Biochemist: What surface does the binder cover on this target, a metazoan NADH dehydrogenase-like protein?

Structural biologist: A stretch of helices and loops mixing aromatic and charged side chains. The structures and binding effects discussed here are all computed, not measured.

Biochemist: The target sequence is: MAGALKKTTGLTGLAVAKQPHYVLGVLYNKILRAIRIMPEHARYRQATESLITEKLALVEKEKDIAKLEEKLGFQVEESILQAENELILARKFLQWKPWEPLQTPAPPDQWRWPM

The starting minibinder, 91 residues long, is: SRHERLREKFRAIFEEFKDRARELGDRNVYFIIVAAQLRADLPFSLIGNRIKAGESSAKINKMLSRIERDHNKVFEEIERELREAEEAAAQ

The predicted pose of the binder on its target:
């Protein structure tokens, strides 16, 4: 039972997650909360809500880490990195608000994404 | 390698789509393309890490095929939207 956690991910710099279901659940819910602040017509919200809702359902359904990894297509530790990246992106979208019309005069970097 | 070729193919597609969205002045579509590009870029980096770690070619190819399949639908939808908007603007 203690052996349910793998000893290593086999990937440099990527430590084994101790509570992957909990961490993924928290991250996916944070992403959903962030995008649900956006208007319903925001295209980023529409696309991302569908994607994250599916991933959250997988985390809730698949208790076996190996089966969850198979369905996600990555190790859970890699999926955590992807979820963290998506949360950062969602928060930047809330800041930039691409669904809103630009004010006049246009900002000098209206097409630049601060990456 | 297939990894490098697919990553470059995606980069070229995303750059073309961004140029077209800018020409239309459609910020909402432009930033959906940016998000799709960033969402794709991390998995390519993670697959690169697996290649360095000696992951089998069969597993790497399976992962690359999944990324390609998942994104083909997104590319078709974005291209359709861009094409329709471009046709409307030309009238």
């Amino acid at each position: 039972m203690a052996g349910a956690l793998k000893k290593t991910t086999g990937l440099t710099g990527l430590a084994v997650a101790k509570q992957p279901h909990y961490v993924l659940g928290v991250l996916y819910n944070k992403i959903l909360r962030a995008i649900r602040i956006m208007p319903e017509h925001a295209r980023y919200r529409q696309a991302t809500e569908s994607l994250i809702t599916e991933k959250l359902a997988l985390v809730e359904k698949e208790k076996d880490i190996a089966k969850l990894e198979e369905k996600l297509g990555f190790q859970v530790e890699e999926s955590i990195l992807q979820a963290e990246n998506e949360l950062i992106l969602a928060r930047k979208f809330l800041q930039w608000k691409p669904w809103e019309p630009l004010q006049t005069p246009a900002p000098p970097d209206q097409w630049r994404w601060p990456m | 390698s297939r990894h490098e070729r697919l990553r470059e193919k995606f980069r070229a597609i995303f750059e073309e789509f961004k140029d077209r969205a800018r020409e239309l002045g459609d910020r909402n579509v432009y930033f959906i393309i940016v998000a799709a590009q960033l969402r794709a870029d991390l998995p390519f980096s993670l697959i690169g890490n697996r290649i360095k770690a000696g992951e089998s070619s069969a597993k790497i190819n399976k992962m690359l095929s999944r990324i390609e399949r998942d994104h083909n639908k997104v590319f078709e939808e974005i291209e359709r939207e861009l094409r329709e908007a471009e046709e409307a603007a030309a009238q």

The first trial is R39P. Binder Arg39, in helix 2, hydrogen-bonds to target Thr48, lies against Leu51 and forms a salt bridge with Glu86. What happens to affinity?

Structural biologist: Predicted affinity falls sharply, and no reliable binding pose emerges. Proline cannot make those polar bonds and probably distorts the helix too.

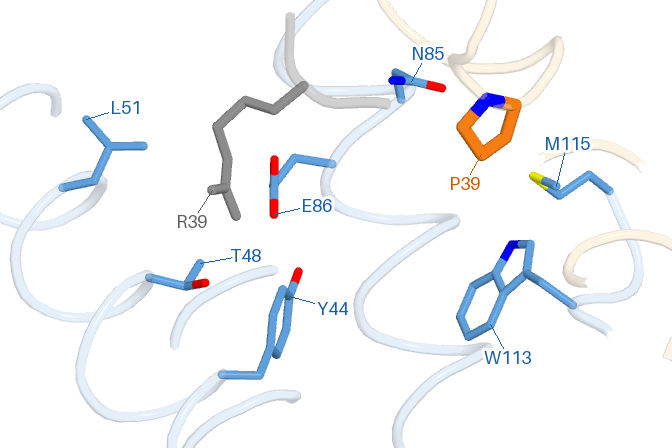
R39P overlaid on the earlier pose, with the old side chain gray, the new one orange and target residues, including Thr48, Leu51 and Glu86, blue. The close-ups each come from a single predicted structure, whose polar contacts are dashed; only those that persist from model to model count as bonds in the text.

Biochemist: Binder Arg50, further along helix 2, forms a salt bridge with target Glu78. Is R50K something I'd regret ordering?

Structural biologist: Probably; predicted binding gets much worse, and the placement becomes uncertain. Lysine keeps the positive charge, so charge alone seems insufficient.

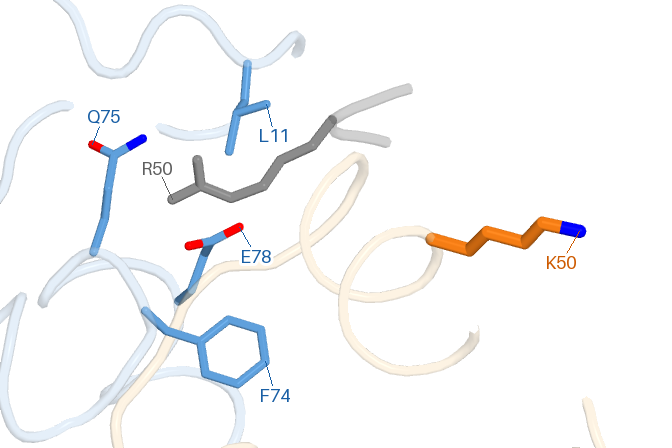
R50K overlaid on the earlier pose, near target Leu11, Phe74 and Glu78.

Biochemist: Binder Arg22, in helix 1, rests against target Trp111. If we make R22M, do we lose affinity?

Structural biologist: No, predicted affinity is kept. Methionine also touches Trp111, so the charge appears dispensable. The starting design remains the best design so far.

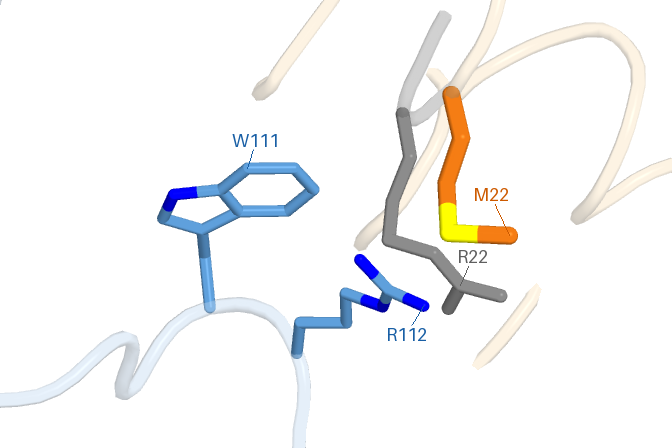
R22M beside target Trp111 and Arg112.

Biochemist: Binder Ile47, in helix 2, only grazes target Phe74. What does I47D do to affinity?

Structural biologist: It drops steeply in the prediction, with no dependable pose. A carboxylate likely suits that aromatic neighborhood poorly.

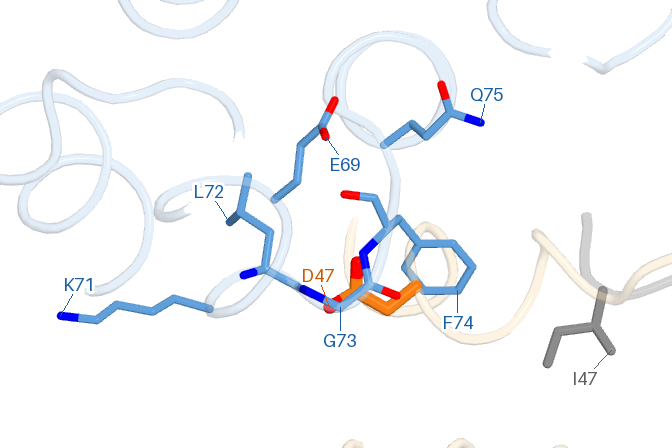
I47D overlaid on the earlier pose, near target Leu72, Gly73 and Phe74.

Biochemist: Would I regret R50L, replacing the binder arginine that pairs with target Glu78?

Structural biologist: Probably; binding is predicted to be far weaker, and the pose is unresolved. Leucine offers the glutamate no polar partner, which may be why.

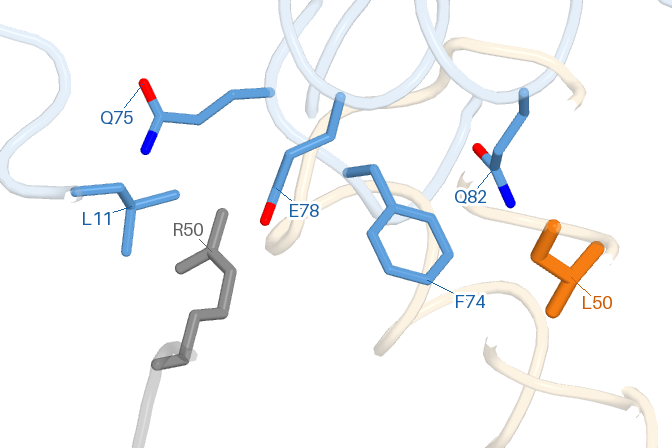
R50L overlaid on the earlier pose, near target Leu11, Phe74 and Glu78.

Biochemist: Binder Asp26, in a loop, just brushes target Trp111, as Ile47 does Phe74. Do we lose affinity with D26P/I47T?

Structural biologist: Yes, predicted affinity falls a long way, with no trustworthy pose. Proline may constrain the loop, or threonine may be too polar; this trial cannot separate them.

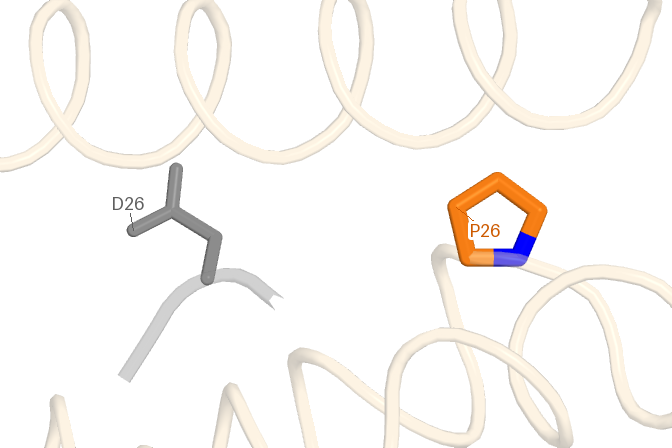
D26P overlaid on the earlier pose, with no target residue close enough to draw.

Biochemist: Binder Ala35, in helix 2, nestles against target Tyr44, Leu89 and Phe93. How does affinity respond to A35Q?

Structural biologist: Predicted affinity falls. Glutamine touches the same residues, but binder Arg27, Asn28 and Arg66 lose contacts with target Trp111, Arg43 and the Lys71 backbone, respectively. The larger, polar side chain may nudge the binder out of position.

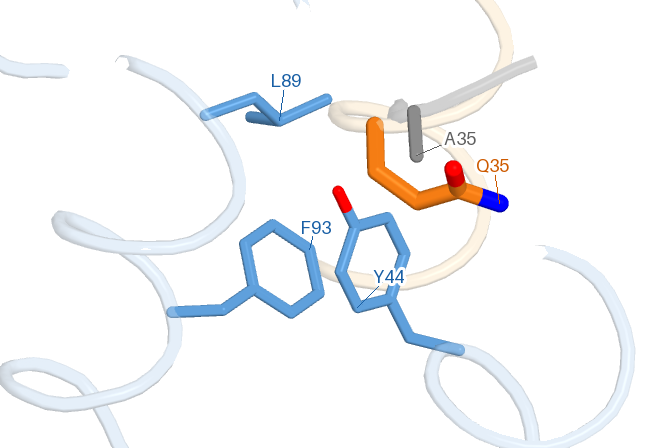
A35Q among target Tyr44, Leu89 and Phe93.

Biochemist: Is I47Q, at the binder's glancing contact with target Phe74, an order I'd regret?

Structural biologist: Probably; predicted binding gets much worse, with no settled pose. Every polar replacement here accompanies a large loss, suggesting that this position needs a hydrophobic side chain despite its light contact.

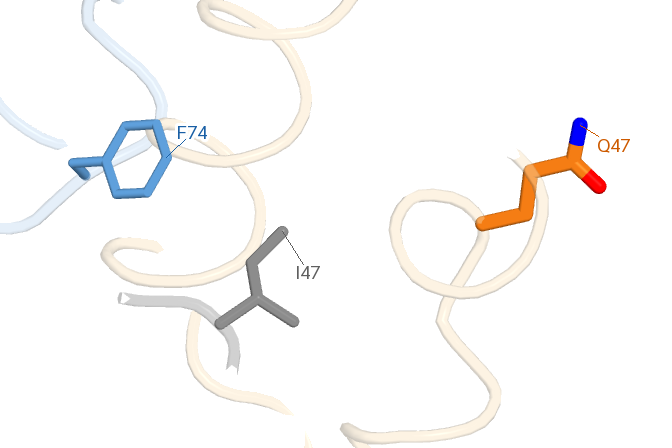
I47Q overlaid on the earlier pose, beside target Phe74.

Biochemist: If R50H replaces the binder's arginine opposite target Glu78, do we lose affinity?

Structural biologist: No, we are predicted to gain it, and this becomes the best design so far. Histidine hydrogen-bonds to Glu78 and lies against both it and target Leu11. Binder Ile47 now settles against target Phe74, and binder Phe31 reaches target Arg112. Histidine and arginine share a flat hydrogen-bonding group that lysine and leucine lack, which may be what suits this spot.

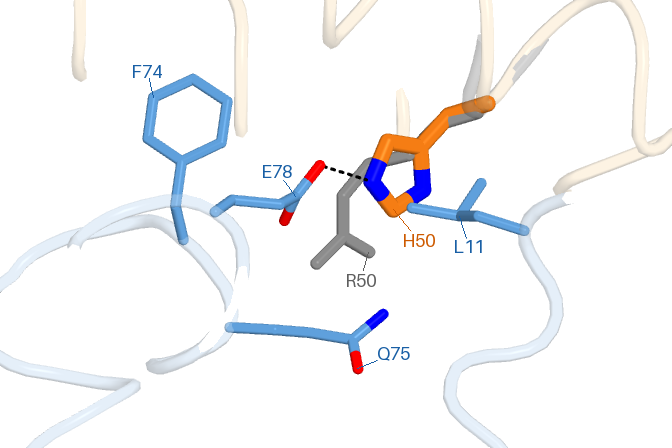
R50H near target Leu11, Phe74 and Glu78.

Biochemist: Binder Arg22 touches target Trp111, while Asn28, early in helix 2, touches target Arg43 and Trp99. What happens with R22M/N28D on the His50 design?

Structural biologist: Predicted affinity falls sharply, and the pose becomes unreliable. R22M alone is tolerated in the starting design, but N28D is not isolated here, so the cause could be that mutation or the combination.

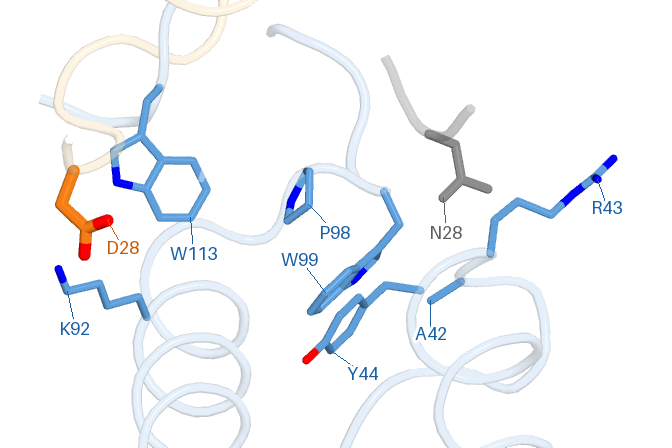
N28D overlaid on the earlier pose, near target Arg43, Pro98 and Trp99.

Biochemist: Binder Leu42, midway along helix 2, sits against target Leu81, Gln82 and Asn85. Would I regret L42G?

Structural biologist: Probably; expected binding is far worse, with no convincing pose. Glycine removes the side chain filling that space and likely loosens the helix.

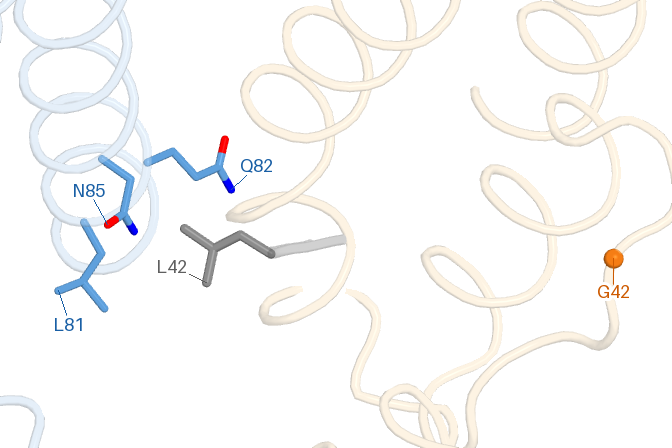
L42G overlaid on the earlier pose, facing target Leu81, Gln82 and Asn85.

Biochemist: In helix 2, binder Ile32 touches target Arg43, and Ser45 has no steady partner. Does I32L/S45K cost affinity?

Structural biologist: No, predicted affinity rises, and both mutations join R50H. Leucine still touches Arg43 and lysine finds no lasting partner, while binder Arg27 and Arg66 lose contact with target Trp96 and Gly73, respectively. The contacts don't explain the gain. Both new residues favor helices, which may help, but neither can be credited alone.

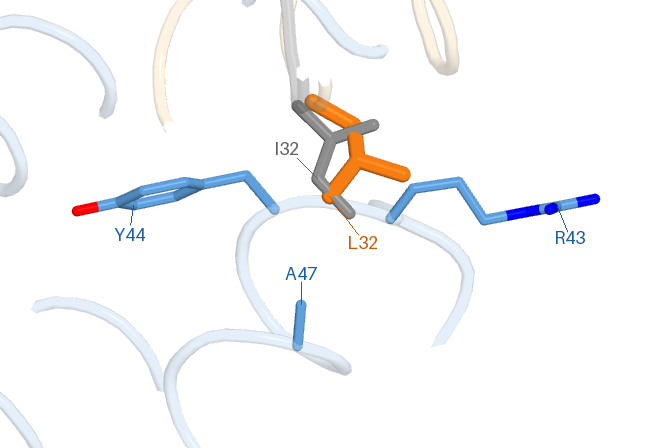
I32L near target Arg43, Tyr44 and Ala47.

Biochemist: Binder Asn72, in helix 3, makes no consistent target contact. What happens to affinity with N72T?

Structural biologist: It holds steady in the prediction. Threonine also stays clear of the target, though binder Glu81 gains contact with target Arg43. We keep asparagine.

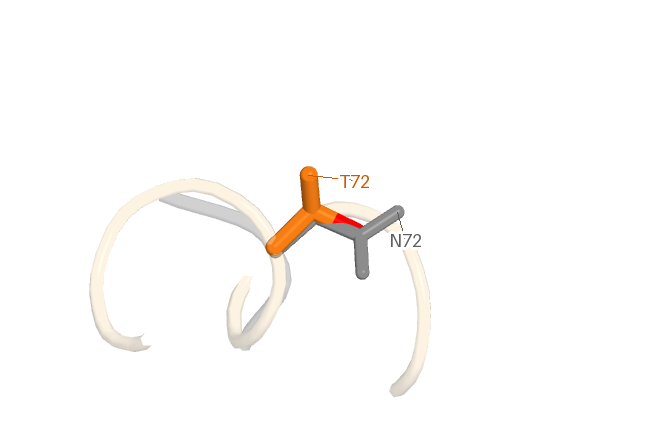
N72T, with no target residue close enough to draw.

Biochemist: Binder Pro43, within helix 2, leans on target Phe74. Is P43A something I'd regret?

Structural biologist: No, it improves predicted binding and is carried forward. Alanine keeps the Phe74 contact, binder Asn28 gains a backbone hydrogen bond with target Pro98, and binder Glu81 settles against target Arg43. Binder Ala35 and Leu42 lose touch with target Phe93 and Leu81, respectively. Removing proline probably lets the helix take a more regular shape.

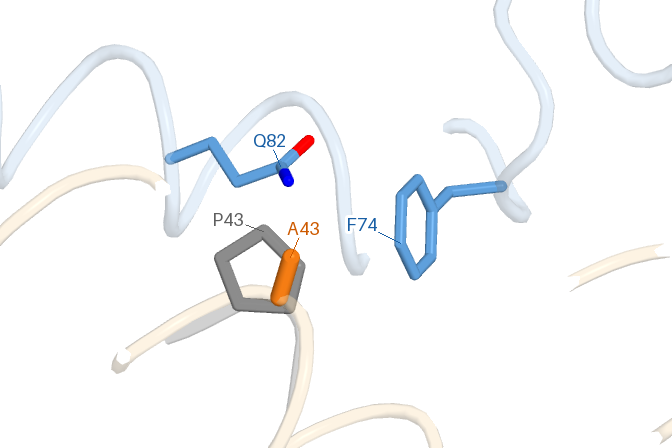
P43A beside target Phe74 and Gln82.

Biochemist: If we make R22D, where the binder's arginine meets target Trp111, do we lose affinity?

Structural biologist: No, computed affinity is kept. Aspartate has no steady target contact, and binder Arg27 loses a hydrogen bond to the target's Lys97 backbone. Position 22 apparently contributes little, and arginine stays.

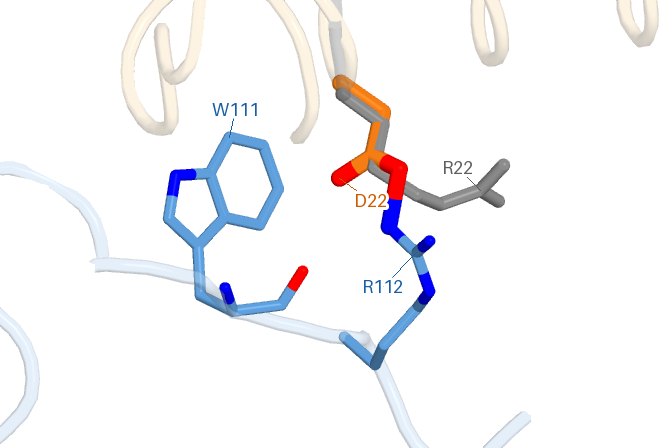
R22D near target Trp111 and Arg112.

Biochemist: Binder Leu46, in helix 2, lies against target Phe74, Glu78 and Gln82. What does L46I do?

Structural biologist: Predicted affinity holds steady, so leucine remains. Isoleucine keeps those partners, presumably because its size and hydrophobicity are similar. Binder Leu42 regains target Leu81, while binder Ile47 and His50 lose their packing against target Phe74 and Glu78, respectively.

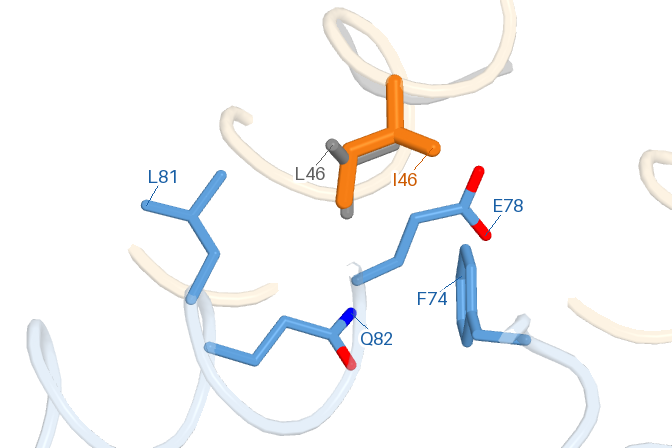
L46I among target Phe74, Glu78, Leu81 and Gln82.

Biochemist: Binder Asn28 now hydrogen-bonds to the target backbone at His41, Arg43 and Pro98, and touches Arg43 and Trp99. Binder Lys62, in helix 3, forms a salt bridge with target Glu70. Would I regret N28D/K62Y?

Structural biologist: Not really; predicted binding is about the same, and neither mutation is adopted. Aspartate loses the His41 bond, keeps the rest and adds target Ala42, while tyrosine has no steady partner. Binder Ile47 and Glu81 lose packing against target Phe74 and Arg43, respectively. Aspartate can evidently fit here, so its effect may depend on the surrounding sequence.

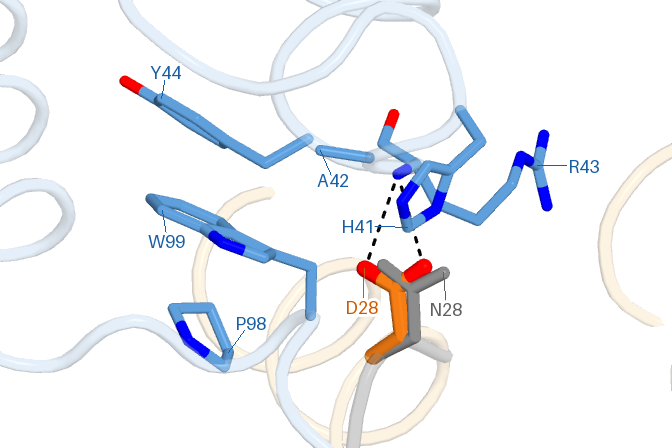
N28D near target His41, Ala42, Arg43, Pro98 and Trp99.

Biochemist: Binder Asp41, in helix 2, has no lasting target contact. Does D41N lose us affinity?

Structural biologist: No, predicted affinity is kept. Asparagine finds no partner either, so the charge seems unimportant, and aspartate stays.

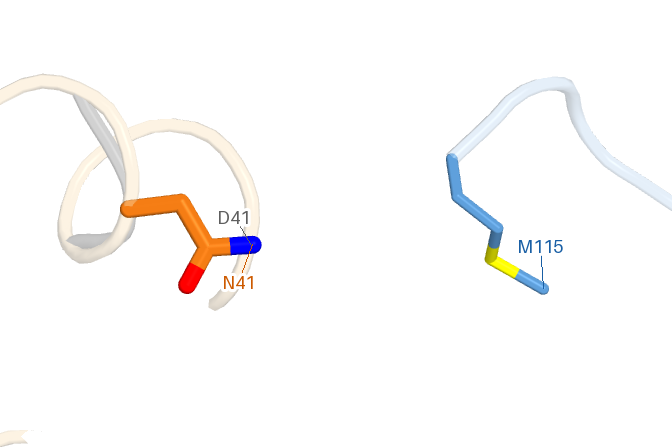
D41N near target Met115.

Biochemist: Which design comes out best overall?

Structural biologist: The one carrying I32L/P43A/S45K/R50H, predicted to bind far better than the start, with a confidently modelled interface.

Its sequence is: SRHERLREKFRAIFEEFKDRARELGDRNVYFLIVAAQLRADLAFKLIGNHIKAGESSAKINKMLSRIERDHNKVFEEIERELREAEEAAAQ

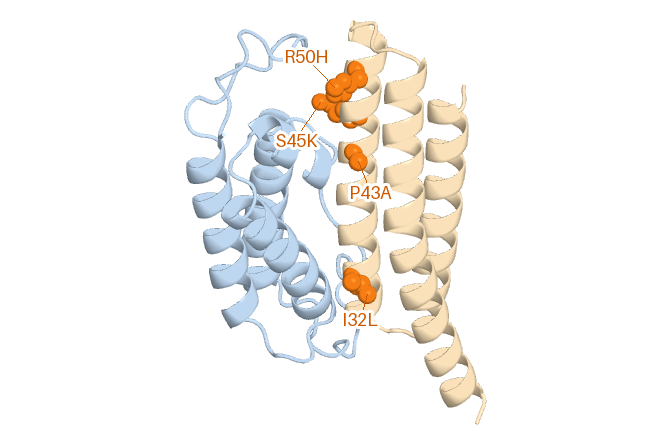
The final complex, with the target pale blue, the binder pale orange and the side chains that differ from the start as orange spheres.

Biochemist: What does this target want from a binder?

Structural biologist: The predictions favor a regular helix 2 carrying most of the interface. They favor a small residue at binder position 35 against target Tyr44, arginine at 39 for target Thr48 and Glu86, and leucine at 42 against target Gln82 and Asn85. Around target Phe74, they favor alanine at 43, leucine or isoleucine at 46 and isoleucine at 47, with histidine at 50 bonding to target Glu78.

Binder Arg27, Tyr30, Phe31 and Val34 cover the target's tryptophan-rich end, though no trial tests them, and Asn28 bonds to the target backbone nearby. Positions 22, 41 and 72 look tolerant on their own. The predictions argue against proline at 39 or 43, glycine at 42, glutamine at 35, polar residues at 47, and lysine or leucine at 50.